Side-chain replacements in a minibinder against a SnoaL-like protein

The target is a SnoaL-like domain-containing protein from Nectriaceae.

Target sequence: MANTFEPTRSSSALGKWVEDLYDRIFCQPNDEVSASAFKECVAEGFTARINHDQFSRQTFMEAIMKFRVDNMTSIQSTKEIQCWDAPDGSGAGCVSQLVHFTDSNKETGVGTKSSTLLIASVKVVDGQKVLVDLTEVLKASE

Starting binder sequence: LSLPERIAIATYDEIVEILRQAARQGSFMAYFVLFAVERSPGVSPELKEEAERAFRRALAEEEERRRRQ

Here is the predicted structure of the unmutated complex.
Amino acid sequence: MANTFEPTRSSSALGKWVEDLYDRIFCQPNDEVSASAFKECVAEGFTARINHDQFSRQTFMEAIMKFRVDNMTSIQSTKEIQCWDAPDGSGAGCVSQLVHFTDSNKETGVGTKSSTLLIASVKVVDGQKVLVDLTEVLKASE
Amino acid sequence: LSLPERIAIATYDEIVEILRQAARQGSFMAYFVLFAVERSPGVSPELKEEAERAFRRALAEEEERRRRQ
């Protein structure tokens, strides 16, 4: 019998790091673990753009913390689209991913399915990867 | 104009519409807008309180719309 396996999308090492960071920041139920991951792994000069809105590091962190009070996020899938590893071999680079996720209101249980196509820029500072820049095209499902 | 600049000069009705549009993009974006309103020095305390009520209404309207899908 021919058994056809759909290939599982393999993440690069950088893509896995970004995926794990997103999970810790947004999906981790423990707020202290989430906040620590943000503070350790998001660079001091970080900026983000989601659609037409720009975030500083501070406004992104505070929006996440306020959002997490009322909401839970679960990731259904992450597909790596492209990865560029910096040629210096440090582990720095850029990765793009399509992420499908659900935000659920803790009080009502109502969930909104969404997707984002993100581009993350990652550098290495003192041997540690840090997220320097993030661009997202965010779309809530109909 | 950037979101902070738009908020600094916005009327109540404009803030309500900004909040509704943000909620349609996703709940997180509405929280971002509310936070920007709360930090704006150009928005009176009274308008900040009204904006918080509008924020809750916009999220509730979006949650109801999603529940019907």

Nothing here has been assayed; every structure and every effect on binding is a model's prediction.

1. The first variant makes the replacement F32L in binder helix 3, where Phe32 rests against target Asp53, Phe55 and Ala63. The change is predicted to be strongly favorable. Leu32 contacts target Phe55, Thr59, Phe60 and Ala63, and binder Leu3 now reaches target Phe55. Leucine probably fits this largely nonpolar patch better than a rigid ring. This variant becomes the parent, the design on which further replacements are made.

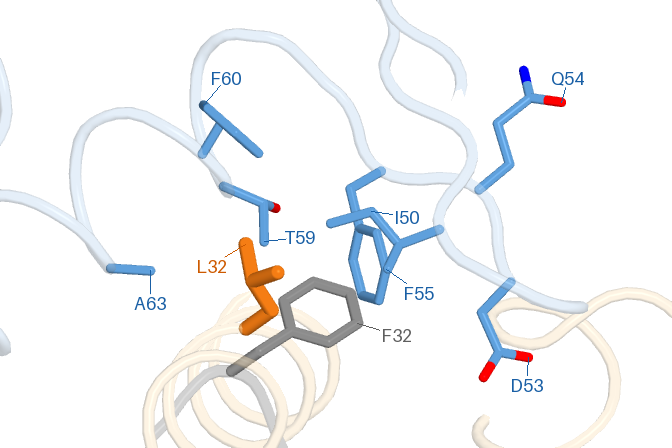
F32L near target Asp53, Phe55, Phe60 and Ala63, with the old side chain gray, the new one orange and target residues blue. In every panel, a dashed line is a polar contact in that particular model; the discussion ignores those that don't recur across predictions.

2. L3M alters helix 1, where Leu3 lies against target Asp53 and Phe55. Relative to the parent, predicted binding deteriorates sharply. Met3 finds no stable partner, and binder Tyr31 loses its hydrogen bond to target Asn71. The more flexible chain may anchor helix 1 poorly.

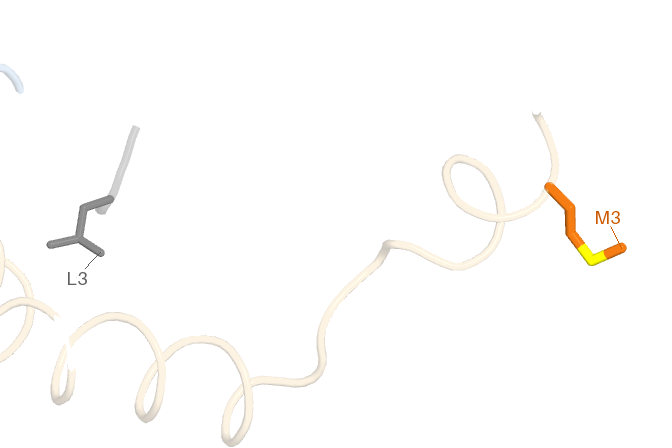
L3M, with the parent overlaid on the new pose and no target residue near enough to draw.

3. R6E reverses the charge of Arg6, which forms a salt bridge from helix 1 to target Asp53. With R6E, the modelled association seems to deteriorate greatly. Glu6 makes no lasting contact, and binder Leu3 leaves target Phe55. Repulsion between the carboxylates is a likely cause.

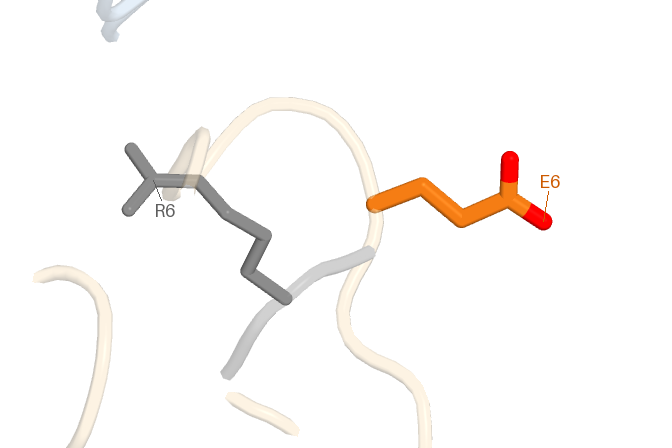
R6E, with the parent overlaid on the new pose and no target residue near enough to draw.

4. L3T puts a small polar residue where Leu3 meets target Asp53 and Phe55. The prediction is strongly unfavorable. Thr3 hydrogen-bonds to target Asp53, but the contact with target Phe55 and the salt bridge from binder Arg6 disappear. The new bonds apparently cannot repay these losses.

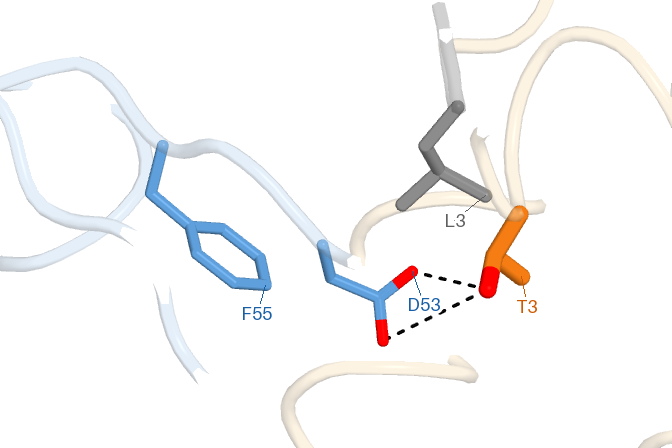
L3T beside target Asp53 and Phe55.

5. L3N exchanges the same leucine, which covers target Asp53 and Phe55, for an amide. Computed binding deteriorates relative to the parent. Asn3 has no settled contact, and binder Arg6 again loses its salt bridge, suggesting that similar size alone is not enough.

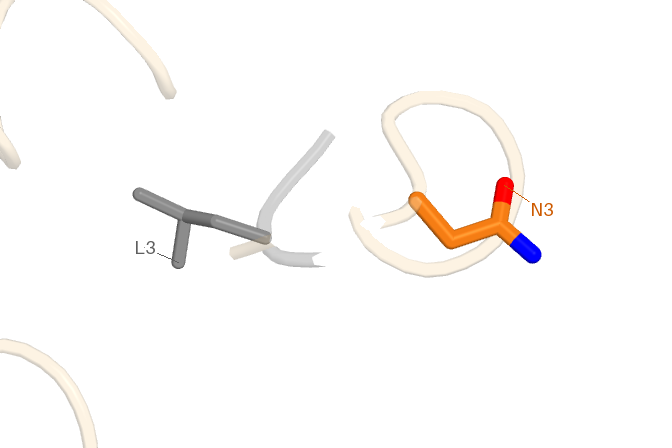
L3N, with the parent overlaid on the new pose and no target residue near enough to draw.

6. L32M replaces the leucine seated on target Phe55, Thr59, Phe60 and Ala63. With L32M, the predicted association seems to weaken. Met32 keeps these partners except Thr59, so branched leucine may fill the site more snugly.

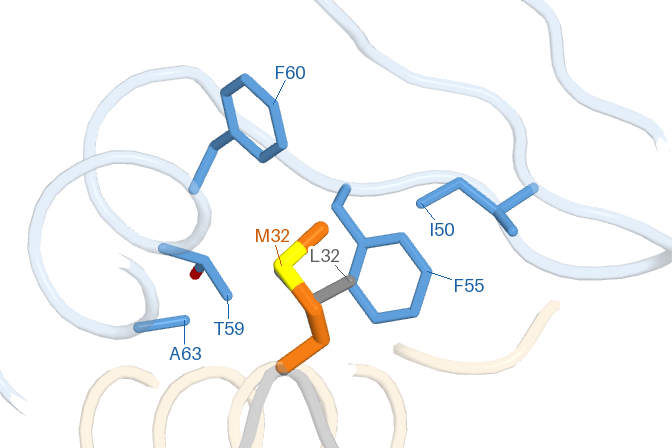
L32M among target Phe55, Thr59, Phe60 and Ala63.

7. This variant combines L3H, Q25W, L32M and F35R. In the parent, Leu3 and Leu32 share target Phe55, Gln25 in helix 2 hydrogen-bonds to target Asn51, and Phe35 in helix 3 contacts target Glu62, Ala63 and Lys66. The set is predicted to be very unfavorable. His3 shifts to target Gln54, Trp25 only grazes the surface, and Met32 loses target Thr59. Arg35 pairs with target Glu62, while binder Arg6 and Arg39 lose their salt bridges. L32M is costly alone, but the others' shares cannot be separated.

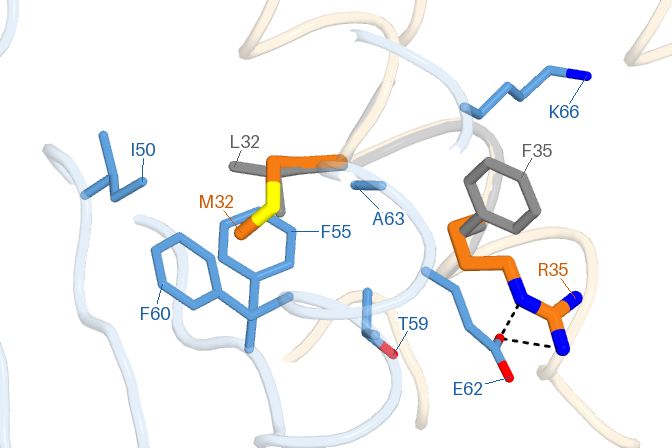
L32M and F35R with target Phe55, Thr59, Phe60, Glu62 and Ala63.

8. F35D removes the ring lying against target Glu62, Ala63 and Lys66. Relative to the parent, predicted binding is essentially unchanged. Asp35 hydrogen-bonds to target Thr59, and binder Glu38 gains a salt bridge to target Lys66, perhaps offsetting the lost packing. The parent is retained.

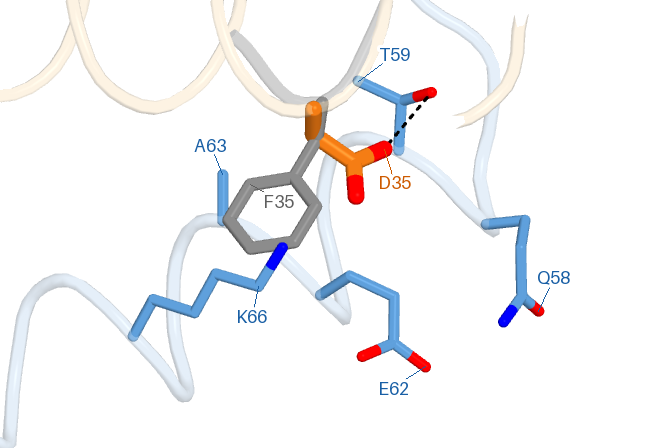
F35D near target Thr59, Glu62, Ala63 and Lys66.

9. Q25F replaces the amide that hydrogen-bonds to target Asn51. With Q25F, the computed association seems to deteriorate markedly. Phe25 only brushes target Ser114, Leu138 and Ala140, so it probably gives up a polar bond for little packing.

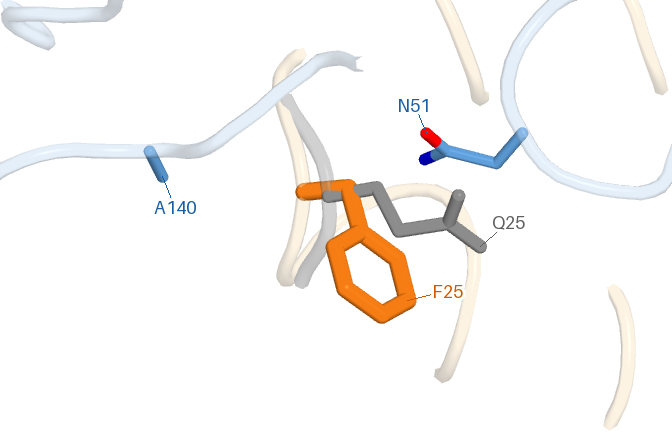
Q25F with target Asn51 and Ala140.

10. R6E, R24E, Y31T and E63N come together. Binder Arg6 pairs with target Asp53, Arg24 skims target Ala140, and Glu63 in helix 4 contacts target Thr108 and Val110. Tyr31 in helix 3 lies along target Ala63, Lys66 and Phe67 and hydrogen-bonds to Asp70 and Asn71. The predicted effect is strongly unfavorable. Glu6 loses the salt bridge, Thr31 keeps only target Ala63 and Lys66, and Glu24 and Asn63 make marginal contact. R6E alone could explain the result, so the cost of the others is unknown.

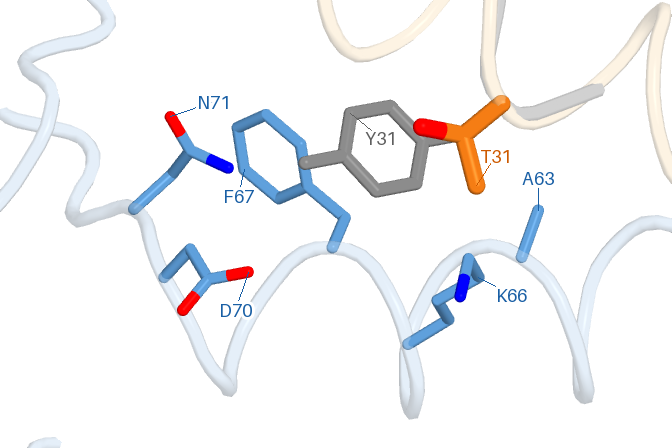
Y31T beside target Ala63, Lys66, Phe67, Asp70 and Asn71.

11. The next variant carries R6N, Q25Y, R39Q and R66S. Binder Arg6 and Gln25 engage target Asp53 and Asn51, Arg39 in helix 3 pairs with target Glu62, and Arg66 in helix 4 contacts target Thr112 and Ser141. Against the parent, predicted binding deteriorates. Tyr25 settles on target Leu138, Lys139 and Ala140, and Gln39 hydrogen-bonds to target Thr59 and Glu62, while Asn6 and Ser66 make little or no contact. The lost salt bridges may outweigh the gains, though no replacement is isolated.

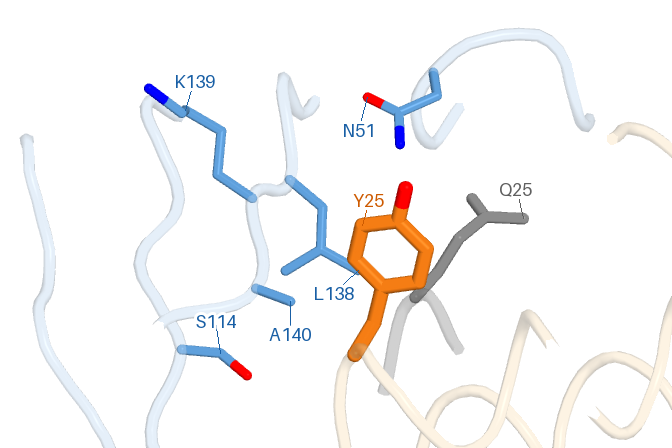
Q25Y among target Asn51, Ser114, Leu138, Lys139 and Ala140.

12. R66E changes the arginine that touches target Thr112 and hydrogen-bonds to the backbone of target Ser141. With R66E, the modelled association seems to hold. Glu66 scarcely reaches the target, while binder Arg67 picks up target Val110. Arg66 appears dispensable, but the parent stays.

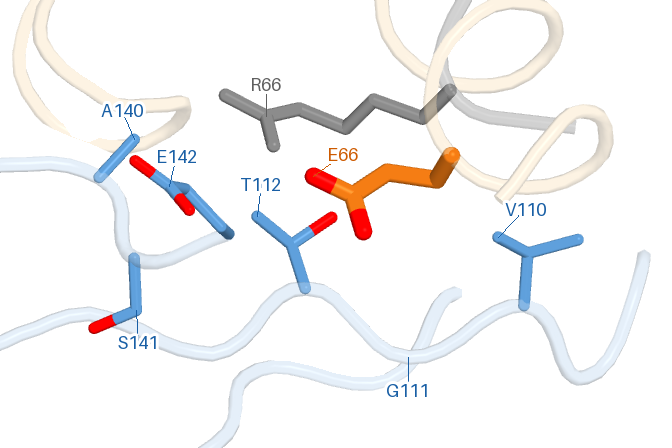
R66E near target Val110, Thr112 and Ser141.

13. R65L replaces a helix 4 arginine with no persistent target contact in the parent. No appreciable effect is predicted. Leu65 is equally unengaged, which probably explains the tolerance, and it is not carried forward.

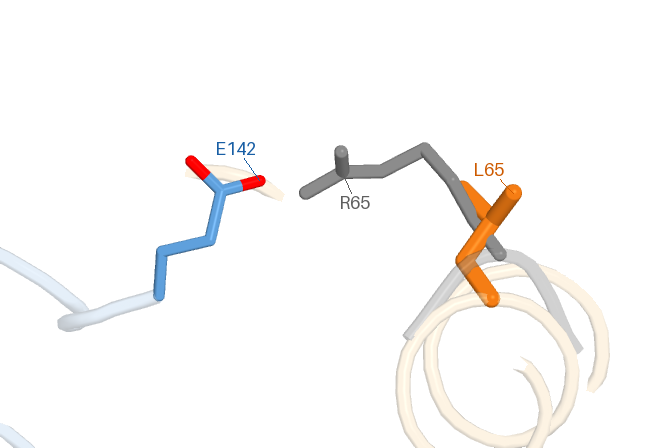
R65L with target Glu142.

14. Q25W, L32Y, A36L and R65H are combined. Binder Gln25 bonds to target Asn51, Leu32 occupies the nonpolar patch, Ala36 in helix 3 just reaches target Thr59, and Arg65 is free. The prediction is very unfavorable. The complex cannot be modelled with confidence, so contacts offer no explanation; crowding by Tyr32 and Leu36 is only a possibility.

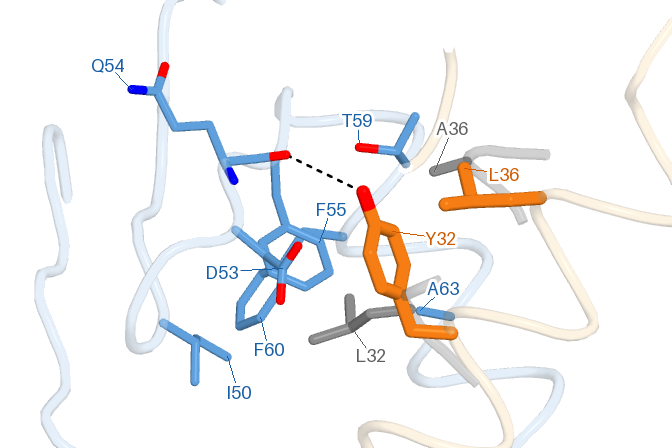
L32Y and A36L with target Phe55, Thr59, Phe60 and Ala63.

15. L3V shortens the side chain spanning target Asp53 and Phe55. Relative to the parent, computed binding deteriorates. Val3 stays on target Asp53 and adds a backbone hydrogen bond there, but misses target Phe55. Every replacement of Leu3 loses that ring, suggesting that leucine's reach and shape both matter.

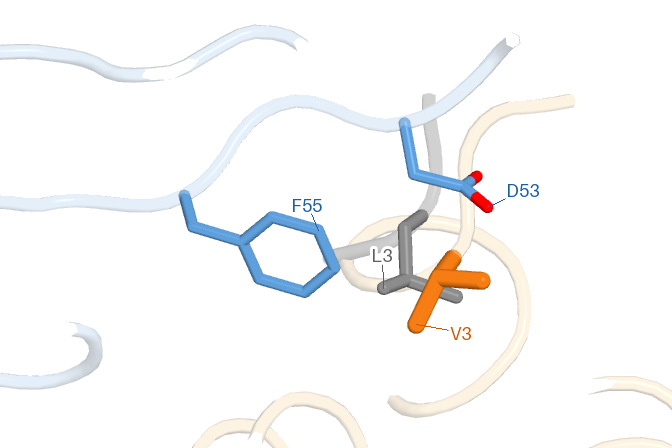
L3V beside target Asp53 and Phe55.

16. F35V puts a small branched residue where Phe35 contacts target Glu62, Ala63 and Lys66. With F35V, the predicted association seems to improve. Val35 keeps those partners and adds target Thr59, while binder Glu38 pairs with target Lys66. Asp35 also allows that pair, so valine's advantage probably lies in preserving the packing as well. This variant becomes the parent.

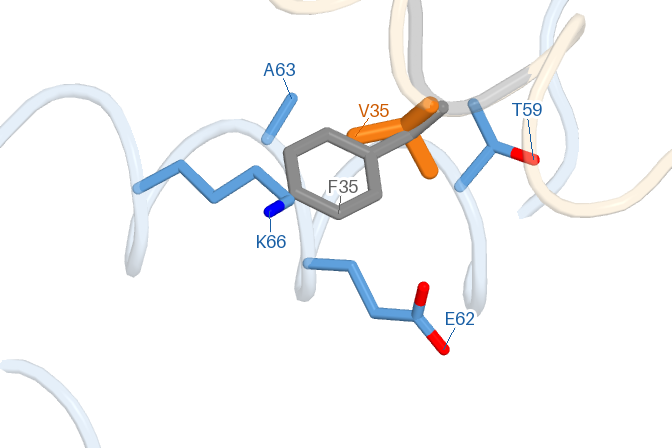
F35V among target Thr59, Glu62, Ala63 and Lys66.

17. S27R, L34I and A36V in helix 3 accompany R66V. Binder Ser27 and Ala36 lightly touch target Phe67 and Thr59 respectively, Leu34 has no regular partner, and Arg66 rests on target Thr112. The set is predicted to be favorable. Arg27 lies against target Phe67 and Asp103 and hydrogen-bonds to Asn71. Ile34 meets target Lys66, Val36 meets target Phe55, and Val66 makes little contact. Broader coverage by helix 3 may explain the gain, although no single replacement can be credited. All four pass into the new parent.

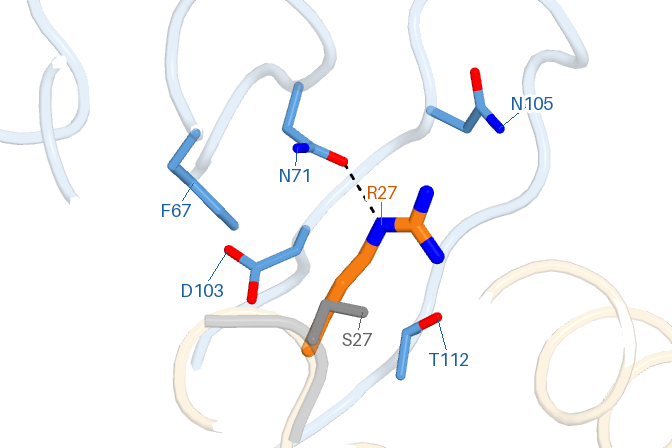
S27R near target Phe67, Asn71 and Asp103.

18. E38L removes the helix 3 carboxylate paired with target Lys66. Relative to the parent, predicted binding stays about the same. Leu38 hardly touches that lysine. Binder Glu52 also pairs with it in the parent, which may make Glu38 redundant. The replacement is not kept.

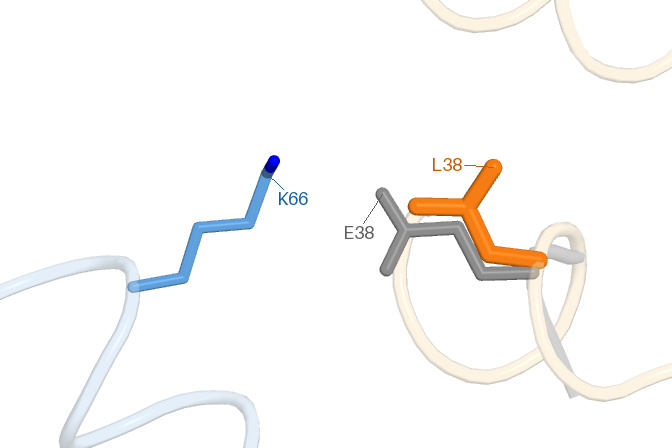
E38L with target Lys66.

The best design overall is variant 17, which carries S27R, F32L, L34I, F35V, A36V and R66V and is predicted to bind far better than the start.

Final binder sequence: LSLPERIAIATYDEIVEILRQAARQGRFMAYLVIVVVERSPGVSPELKEEAERAFRRALAEEEERVRRQ

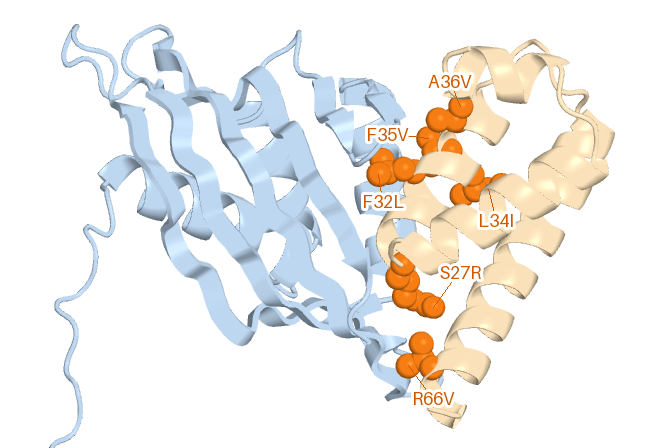
The whole final complex, with the target pale blue, the binder pale orange and side chains that differ from the start as orange spheres.

The predictions favor a binder whose helix 3 covers the nonpolar surface around target Phe55, Phe60, Ala63 and Phe67. Binder Phe28 and Met29, never varied, supply packing, and Tyr31 adds hydrogen bonds to target Asp70 and Asn71. Compact branched side chains do best at the center, with leucine at 32 and valine at 35, while Arg27, Ile34, Val36 and Val66 are supported only as a group.

At the rim, the predictions favor binder Leu3 against target Phe55, a positive Arg6 opposite target Asp53, and the Gln25 amide beside target Asn51. Binder Arg39 and Glu63 add polar contacts, though neither is tested alone, and positions 38, 65 and 66 tolerate the single replacements tried. The choices to avoid in the binder are shorter, polar or more flexible residues at 3, a negative charge at 6, aromatic rings at 25 or 32, and methionine at 32.